# Reshaping a nanobody against a glutaredoxin

The target is a glutaredoxin from a Spirochaetales bacterium: MFEQVEFTAVPGTKTEHDIAILALSTCGFCKRGMEFLQAQHFAYRFIYLDLIPPELKQKVKEEFKAKFQSSLSYPALVLDRQKMTIGFIKRQWEELLGISTEEIPEVLPSDGTEVD

The starting binder is a nanobody: EVQLVESGGGQVETGGSLRLSCQASGSTSSIHNMAWFRQRPGKEREFVATIQPANDFTTYGSSVKGRFTISRDNAKSTVYLQMNSLKPEDTAVYYCYAISGNRESWGQGTQVTVSS

The two are predicted to dock like this:
């Protein structure tokens, strides 16, 4: 999926998901979405479709529509090549990514010695 | 552009129910996300619920989960918020929101008042 284009990899400590961001370089929502991922320490990859040849951008748009039955708009978050969201709504991204933000956090074990 | 018009607000007693509607007009084929936000007296606007039309992915704010249900009718370009078990804390102006073509759109809001 999207194999004809080159993504930029952003490292992070949370690597359990393939997170692909389809973006535009001038898009404020795209910046906010990627800032959110970075703040949450997710590894992800992104591409600015306005900075690649138009014929490649068109192929990405066609592949996105064929897979998801939706026209591409920005930002698009593609999770594990299976799920997607369009636009940046923080709570929607939290739900998709499995982040719990409305519950009291459990105490995390340190070195595995005091899990209660 | 997309225009959003809310309806269905009003006054109801604690424990009651209301159903809000949001009808979209204009370039509605490019709507990728629709949501409800609310502004309680003296508070900032807060997330209530969202639905992504392409895959019916829904997300709820923690204070409304289990009581509110977002749904849509694509043929009418309409999103609904069914609000059950209403509490005085749900008193707010409810705003419809949409992401379309890299832009966000807001409705003018509808007042919901829950009396004790």
């Amino acid at each position: 999926m999207f194999e004809q284009v080159e993504f930029t990899a952003v490292p992070g400590t949370k690597t359990e998901h393939d997170i692909a961001i389809l973006a535009l370089s001038t898009c404020g929502f795209c910046k906010r979405g990627m800032e959110f991922l970075q703040a949450q320490h997710f590894a992800y990859r992104f591409i600015y479709l306005d900075l690649i040849p138009p014929e490649l951008k068109q192929k990405v748009k066609e592949e996105f529509k064929a897979k998801f039955q939706s026209s591409l708009s920005y930002p698009a978050l593609v999770l594990d090549r299976q799920k997607m969201t369009i636009g940046f709504i923080k709570r929607q991204w939290e739900e998709l990514l499995g982040i719990s933000t409305e519950e009291i956090p459990e105490v995390l074990p340190s070195d595995g010695t005091e899990v209660d | 552009e997309v225009q959003l018009v809310e309806s269905g607000g009003g006054q109801v007693e604690t424990g009651g129910s209301l159903r809000l509607s949001c009808q979209a007009s204009g370039s509605t084929s490019s709507i990728h996300n629709m949501a409800w936000f609310r502004q309680r007296p003296g508070k900032e606007r807060e997330f209530v619920a969202t639905i992504q039309p392409a895959n019916d992915f829904t997300t709820y704010g923690s204070s409304v989960k289990g009581r509110f249900t977002i749904s849509r009718d694509n043929a009418k370009s309409t999103v609904y918020l069914q609000m059950n078990s209403l509490k005085p804390e749900d008193t707010a102006v409810y705003y419809c929101y949409a992401i379309s073509g890299n832009r966000e759109s807001w409705g003018q809001g509808t007042q919901v008042t829950v009396s004790s």

The site centres on a target strand, M84 to I86, flanked by loop residues S71, S73 and I89 and helical residues F29, R91, Q92, E95 and L96. Numbering is sequential along each chain and follows no antibody scheme. All structures here are computed models, and every outcome is a prediction drawn from them rather than a measurement. Each step modifies the current lead, the best design so far.

## 1. H32N and I99L

With H32N and I99L, the design ranks far below the start. Binder H32 touches target S71, S73 and I86, but the smaller asparagine keeps only I86. L99 retains target G87 and I89 and adds F29. Losing the histidine ring may be the cost, though neither change is isolated.

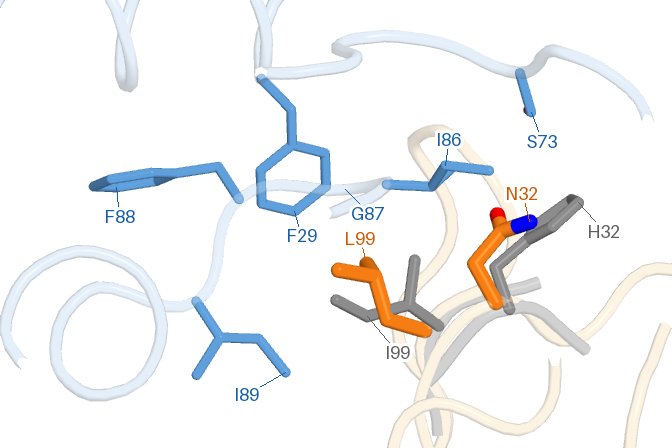
H32N and I99L near target F29, S73 and I86, with the old binder laid onto the new pose, old side chains gray, new ones orange and target residues blue. Dashes in these pictures mark polar contacts in a single prediction; the description keeps to bonds found in a majority of the models.

## 2. A54G, F57N, I99F and G101I

Combining A54G, F57N, I99F and G101I makes the modelled interaction much weaker. No reliable pose emerges. Binder F57 originally lies against target T85, Q92, E95 and L96, a surface that a small amide probably covers poorly.

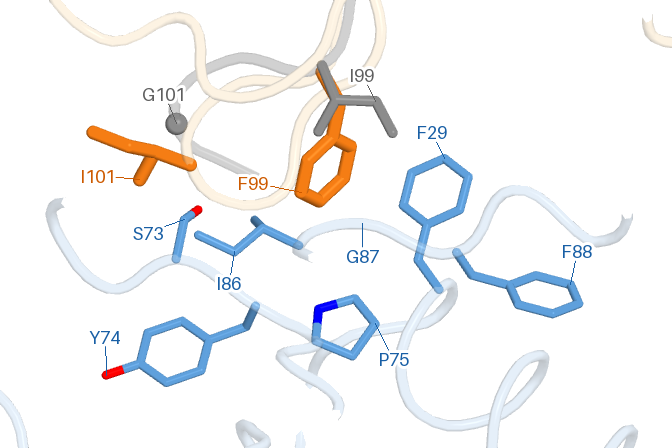
I99F and G101I beside target F29, S73 and I86.

## 3. N33F, Q52L, F57M and E104Q

The set N33F, Q52L, F57M and E104Q is predicted to be very damaging. The starting binder's N33 and Q52 hydrogen-bond to the target strand's backbone, which phenylalanine and leucine side chains cannot do. That may contribute, but the variant's placement is uncertain.

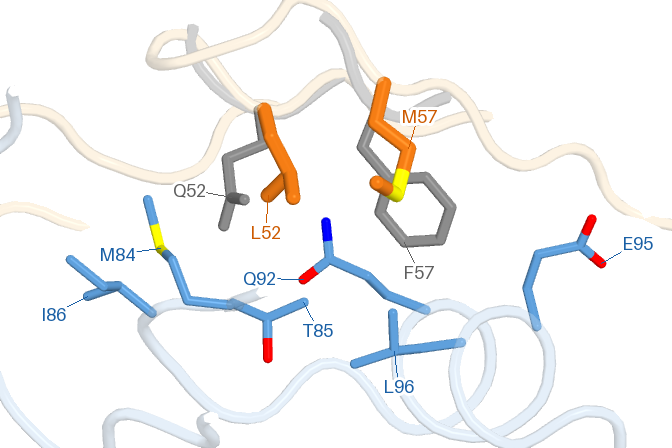
F57M and Q52L laid onto the earlier pose, near target M84, T85 and Q92.

## 4. N33L and N102F

N33L with N102F ranks far lower. Leucine removes the amide that bonds to target I86 and Q92, while phenylalanine adds bulk where the binder only grazes target S73 and Y74. Without a dependable pose, the cause stays open.

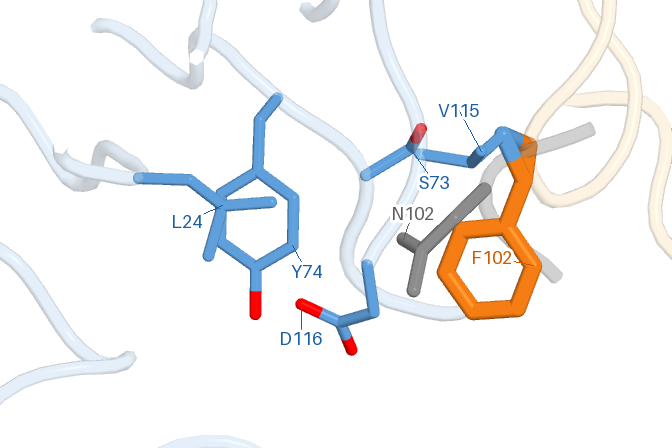
N102F near target L24, S73 and Y74.

## 5. H32T, A54N, F57S and T59Y

A binder carrying H32T, A54N, F57S and T59Y is predicted to bind much more weakly. Two contacting rings disappear, and a large one replaces the threonine against target R91, Q92 and E95. Lost packing and crowding are both plausible, but the complex is too uncertain to tell.

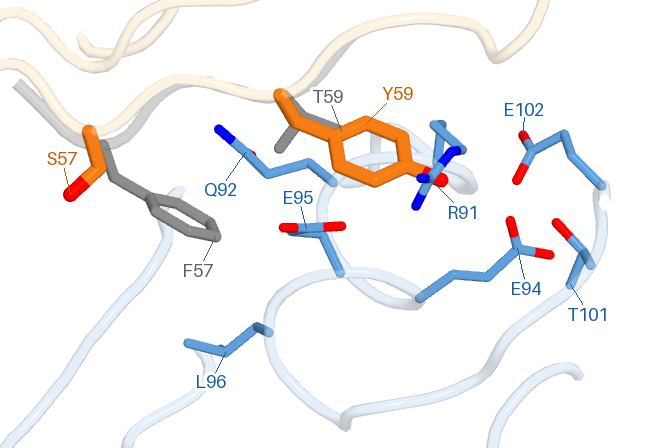
T59Y and F57S laid onto the earlier pose, beside target R91, Q92 and E95.

## 6. Q52H and E104V

Q52H and E104V together rank far worse. Binder Q52 bonds to the backbone of target M84 and I86, and E104 rests on target F29. Histidine may not match glutamine's flexible reach, although there is no trustworthy pose to check.

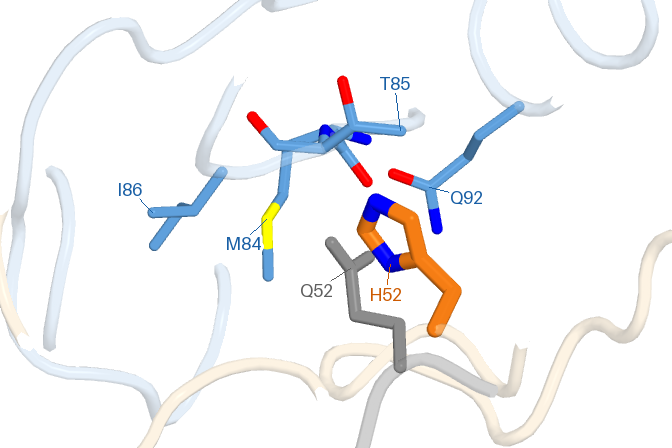
Q52H laid onto the earlier pose, against target M84, T85 and I86.

## 7. F57D, T59D, G101E and N102Y

The modelled interaction gets far weaker with F57D, T59D, G101E and N102Y. The binder sits differently: D57 forms a salt bridge with target R91 and bonds to Q92, while D59 bonds to the target K90 backbone. These polar links apparently cannot replace the original fit.

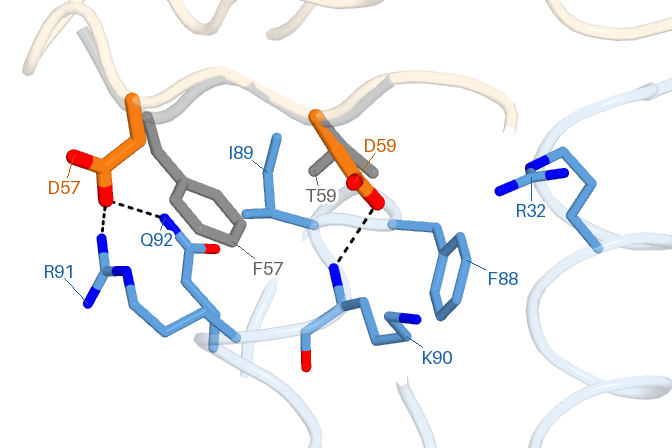
F57D and T59D near target K90, R91 and Q92, with the old binder laid onto the new pose.

## 8. N33S and Y97M

N33S plus Y97M is predicted to be strongly damaging, so the start remains the current lead. Both original side chains touch target I89, and serine may be too short to preserve asparagine's hydrogen bonds. The variant cannot be placed reliably.

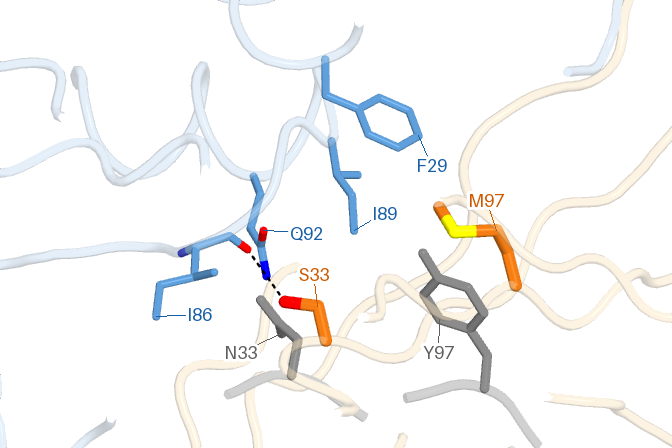
N33S and Y97M around target I86, I89 and Q92.

## 9. T58I and E104H

T58I with E104H ranks higher, and both are carried forward. Binder H104 keeps target F29 and adds P109, ring-shaped partners that may suit histidine better than glutamate. Position 58 has no persistent contact before or after, though an indirect effect is possible. The binder's Y60 backbone gains a bond to target R91, while some packing on target M84 and I89 is lost.

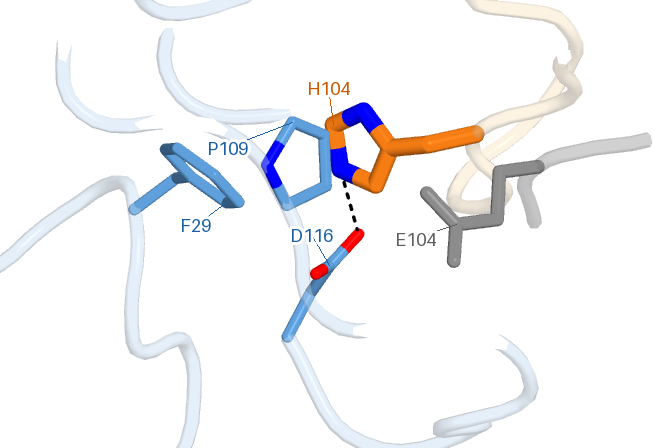
E104H with target F29, P109 and D116.

## 10. N33L and S100A

Adding N33L and S100A gives a design that ranks far below the current lead. Binder L33 trades hydrogen bonds to target I86 and Q92 for packing on I89, seemingly a poor exchange here. Position 100 makes no lasting contact, and binder R45 loses target L108.

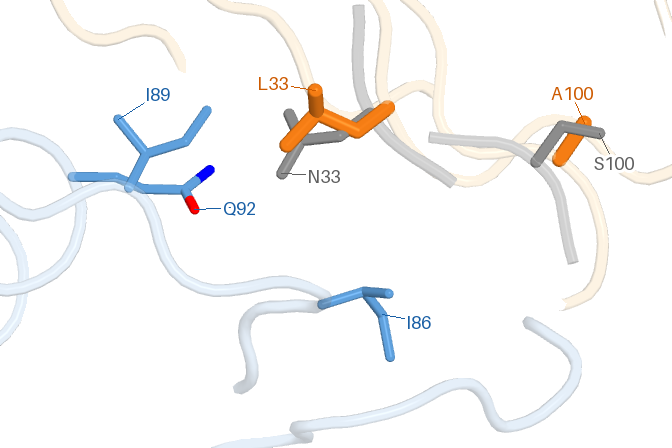
N33L and S100A, shown with target I86, I89 and Q92.

## 11. M34T and I99L

M34T and I99L are predicted to be advantageous and join the current lead. Where I99 only brushes the target, L99 settles against target I86, perhaps because its branching fits better. Position 34 has no steady contact but could influence loop shape. I99L also appears in step 1, so a grouped result is no verdict on each member.

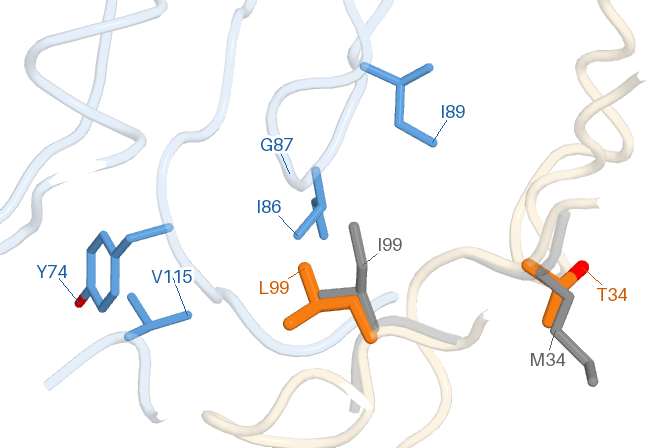
I99L and M34T, shown with target I86, G87 and I89.

## 12. G101A and N102Y

With G101A and N102Y, predicted binding is much weaker. Position 101 keeps its backbone bond to target S73. Y102 packs against target Y74 but gives up asparagine's bonds to target S73 and the V115 backbone, the likelier source of the drop.

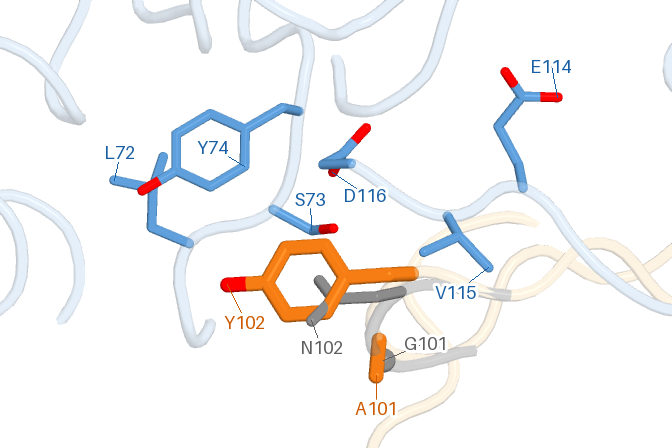
N102Y and G101A beside target S73, Y74 and V115.

## 13. N55F and I58F

The pair N55F and I58F ranks far worse. Phenylalanine cannot reproduce the bond from binder N55 to the target M84 backbone, and I58 scarcely reaches target E95. No credible pose shows where the new rings go.

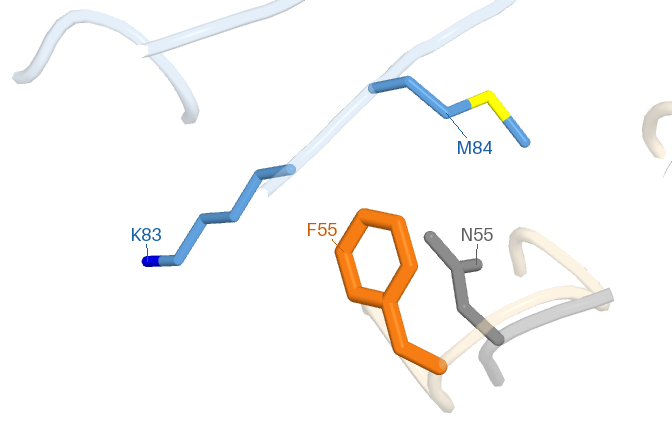
N55F near target K83 and M84.

## 14. N33S, F57Y, Y97F and R103S

N33S, F57Y, Y97F and R103S greatly weaken the modelled interaction. The aromatic swaps each alter just a hydroxyl, but the serines replace an amide bonded to target I86 and Q92 and an arginine salt-bridged to target E114. With the pose unresolved, no single change can be blamed.

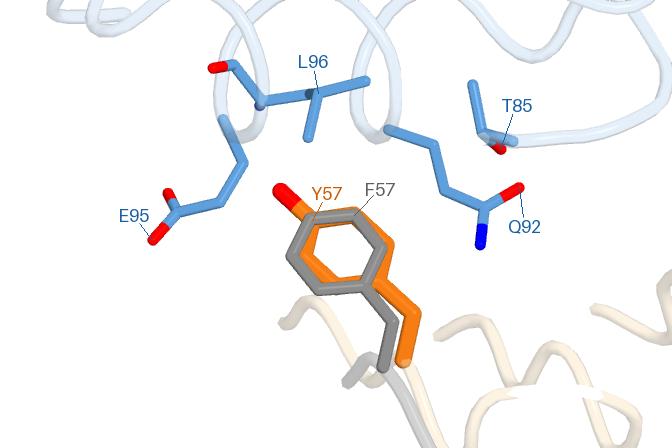
F57Y among target T85, Q92, E95 and L96.

## 15. N33L, P53T, L99H and S100A

With N33L, P53T, L99H and S100A, the design is predicted to bind more tightly and becomes the current lead. H99 exchanges packing on target I86 for a hydrogen bond to target S73. L33 again swaps its bonds for contact with target I89, but now binder Q52, T59 and the F57 backbone bond to target Q92. This compensation may explain the contrast with step 10, although bonds to target S71, M84 and E102 are lost. Binder positions 53 and 100 make no stable contact.

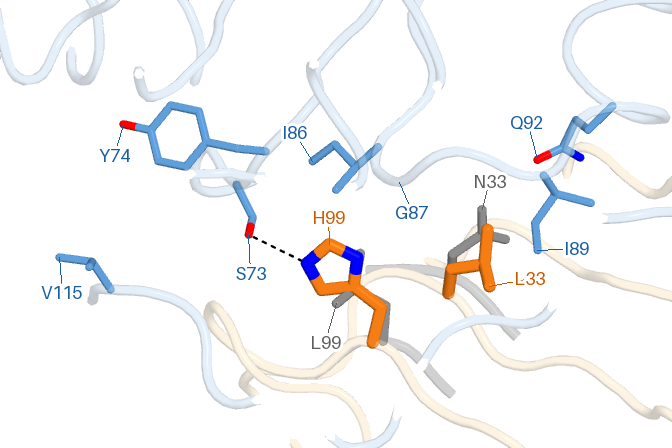
L99H and N33L near target S73, I89 and Q92.

## 16. L33N and H99L

The reversions L33N and H99L rank lower and are dropped. N33 recovers its bonds to target I86 and Q92, and L99 its packing on target I86. Among other shifts, binder Q52 switches a bond from target Q92 to M84, and the bond from position 99 to target S73 disappears. This supports L33 and H99 as a pair without separating them.

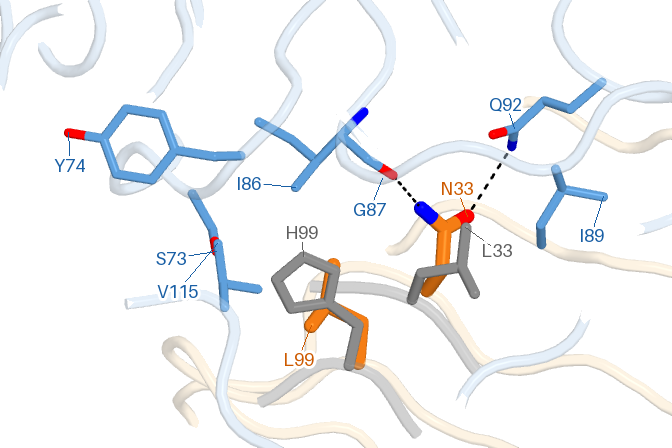
H99L and L33N near target S73, I86 and Q92.

## What this target wants from a binder

The best design comes from step 15, carries N33L, M34T, P53T, T58I, I99H, S100A and E104H, and ranks far above the start with a confidently modelled interface.

Its sequence is: EVQLVESGGGQVETGGSLRLSCQASGSTSSIHLTAWFRQRPGKEREFVATIQTANDFITYGSSVKGRFTISRDNAKSTVYLQMNSLKPEDTAVYYCYAHAGNRHSWGQGTQVTVSS

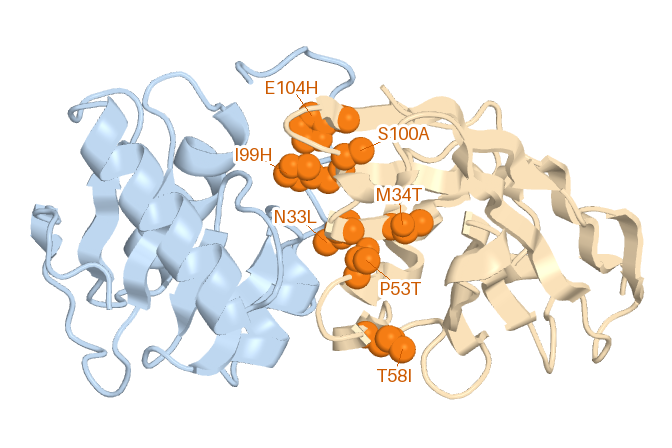
The final complex, with the target pale blue, the binder pale orange and side chains that differ from the start as orange spheres.

The predictions favor hydrogen bonds surrounded by close packing. The binder's amides at 52 and 55 engage the target strand's backbone, while polar H99 and N102 and the G101 backbone meet target S73. Aromatic F57 and compact, polar T59 cover the helix around target Q92. Histidines suit position 32, against target S71, S73 and I86, and position 104, against target F29 and E114. Binder F37, R45, F47, Y97 and W106 extend the packing across target I89, L108 and P109.

Binder position 33 depends on context: leucine is favored only in the design with H99, where neighbours bond to target Q92, and the other leading designs keep asparagine. The predictions discourage replacing F57, shrinking H32, or exchanging the amides at 52, 55 and 102 for rings or hydrophobic groups. Because all these changes come in groups, each single-position preference remains an inference.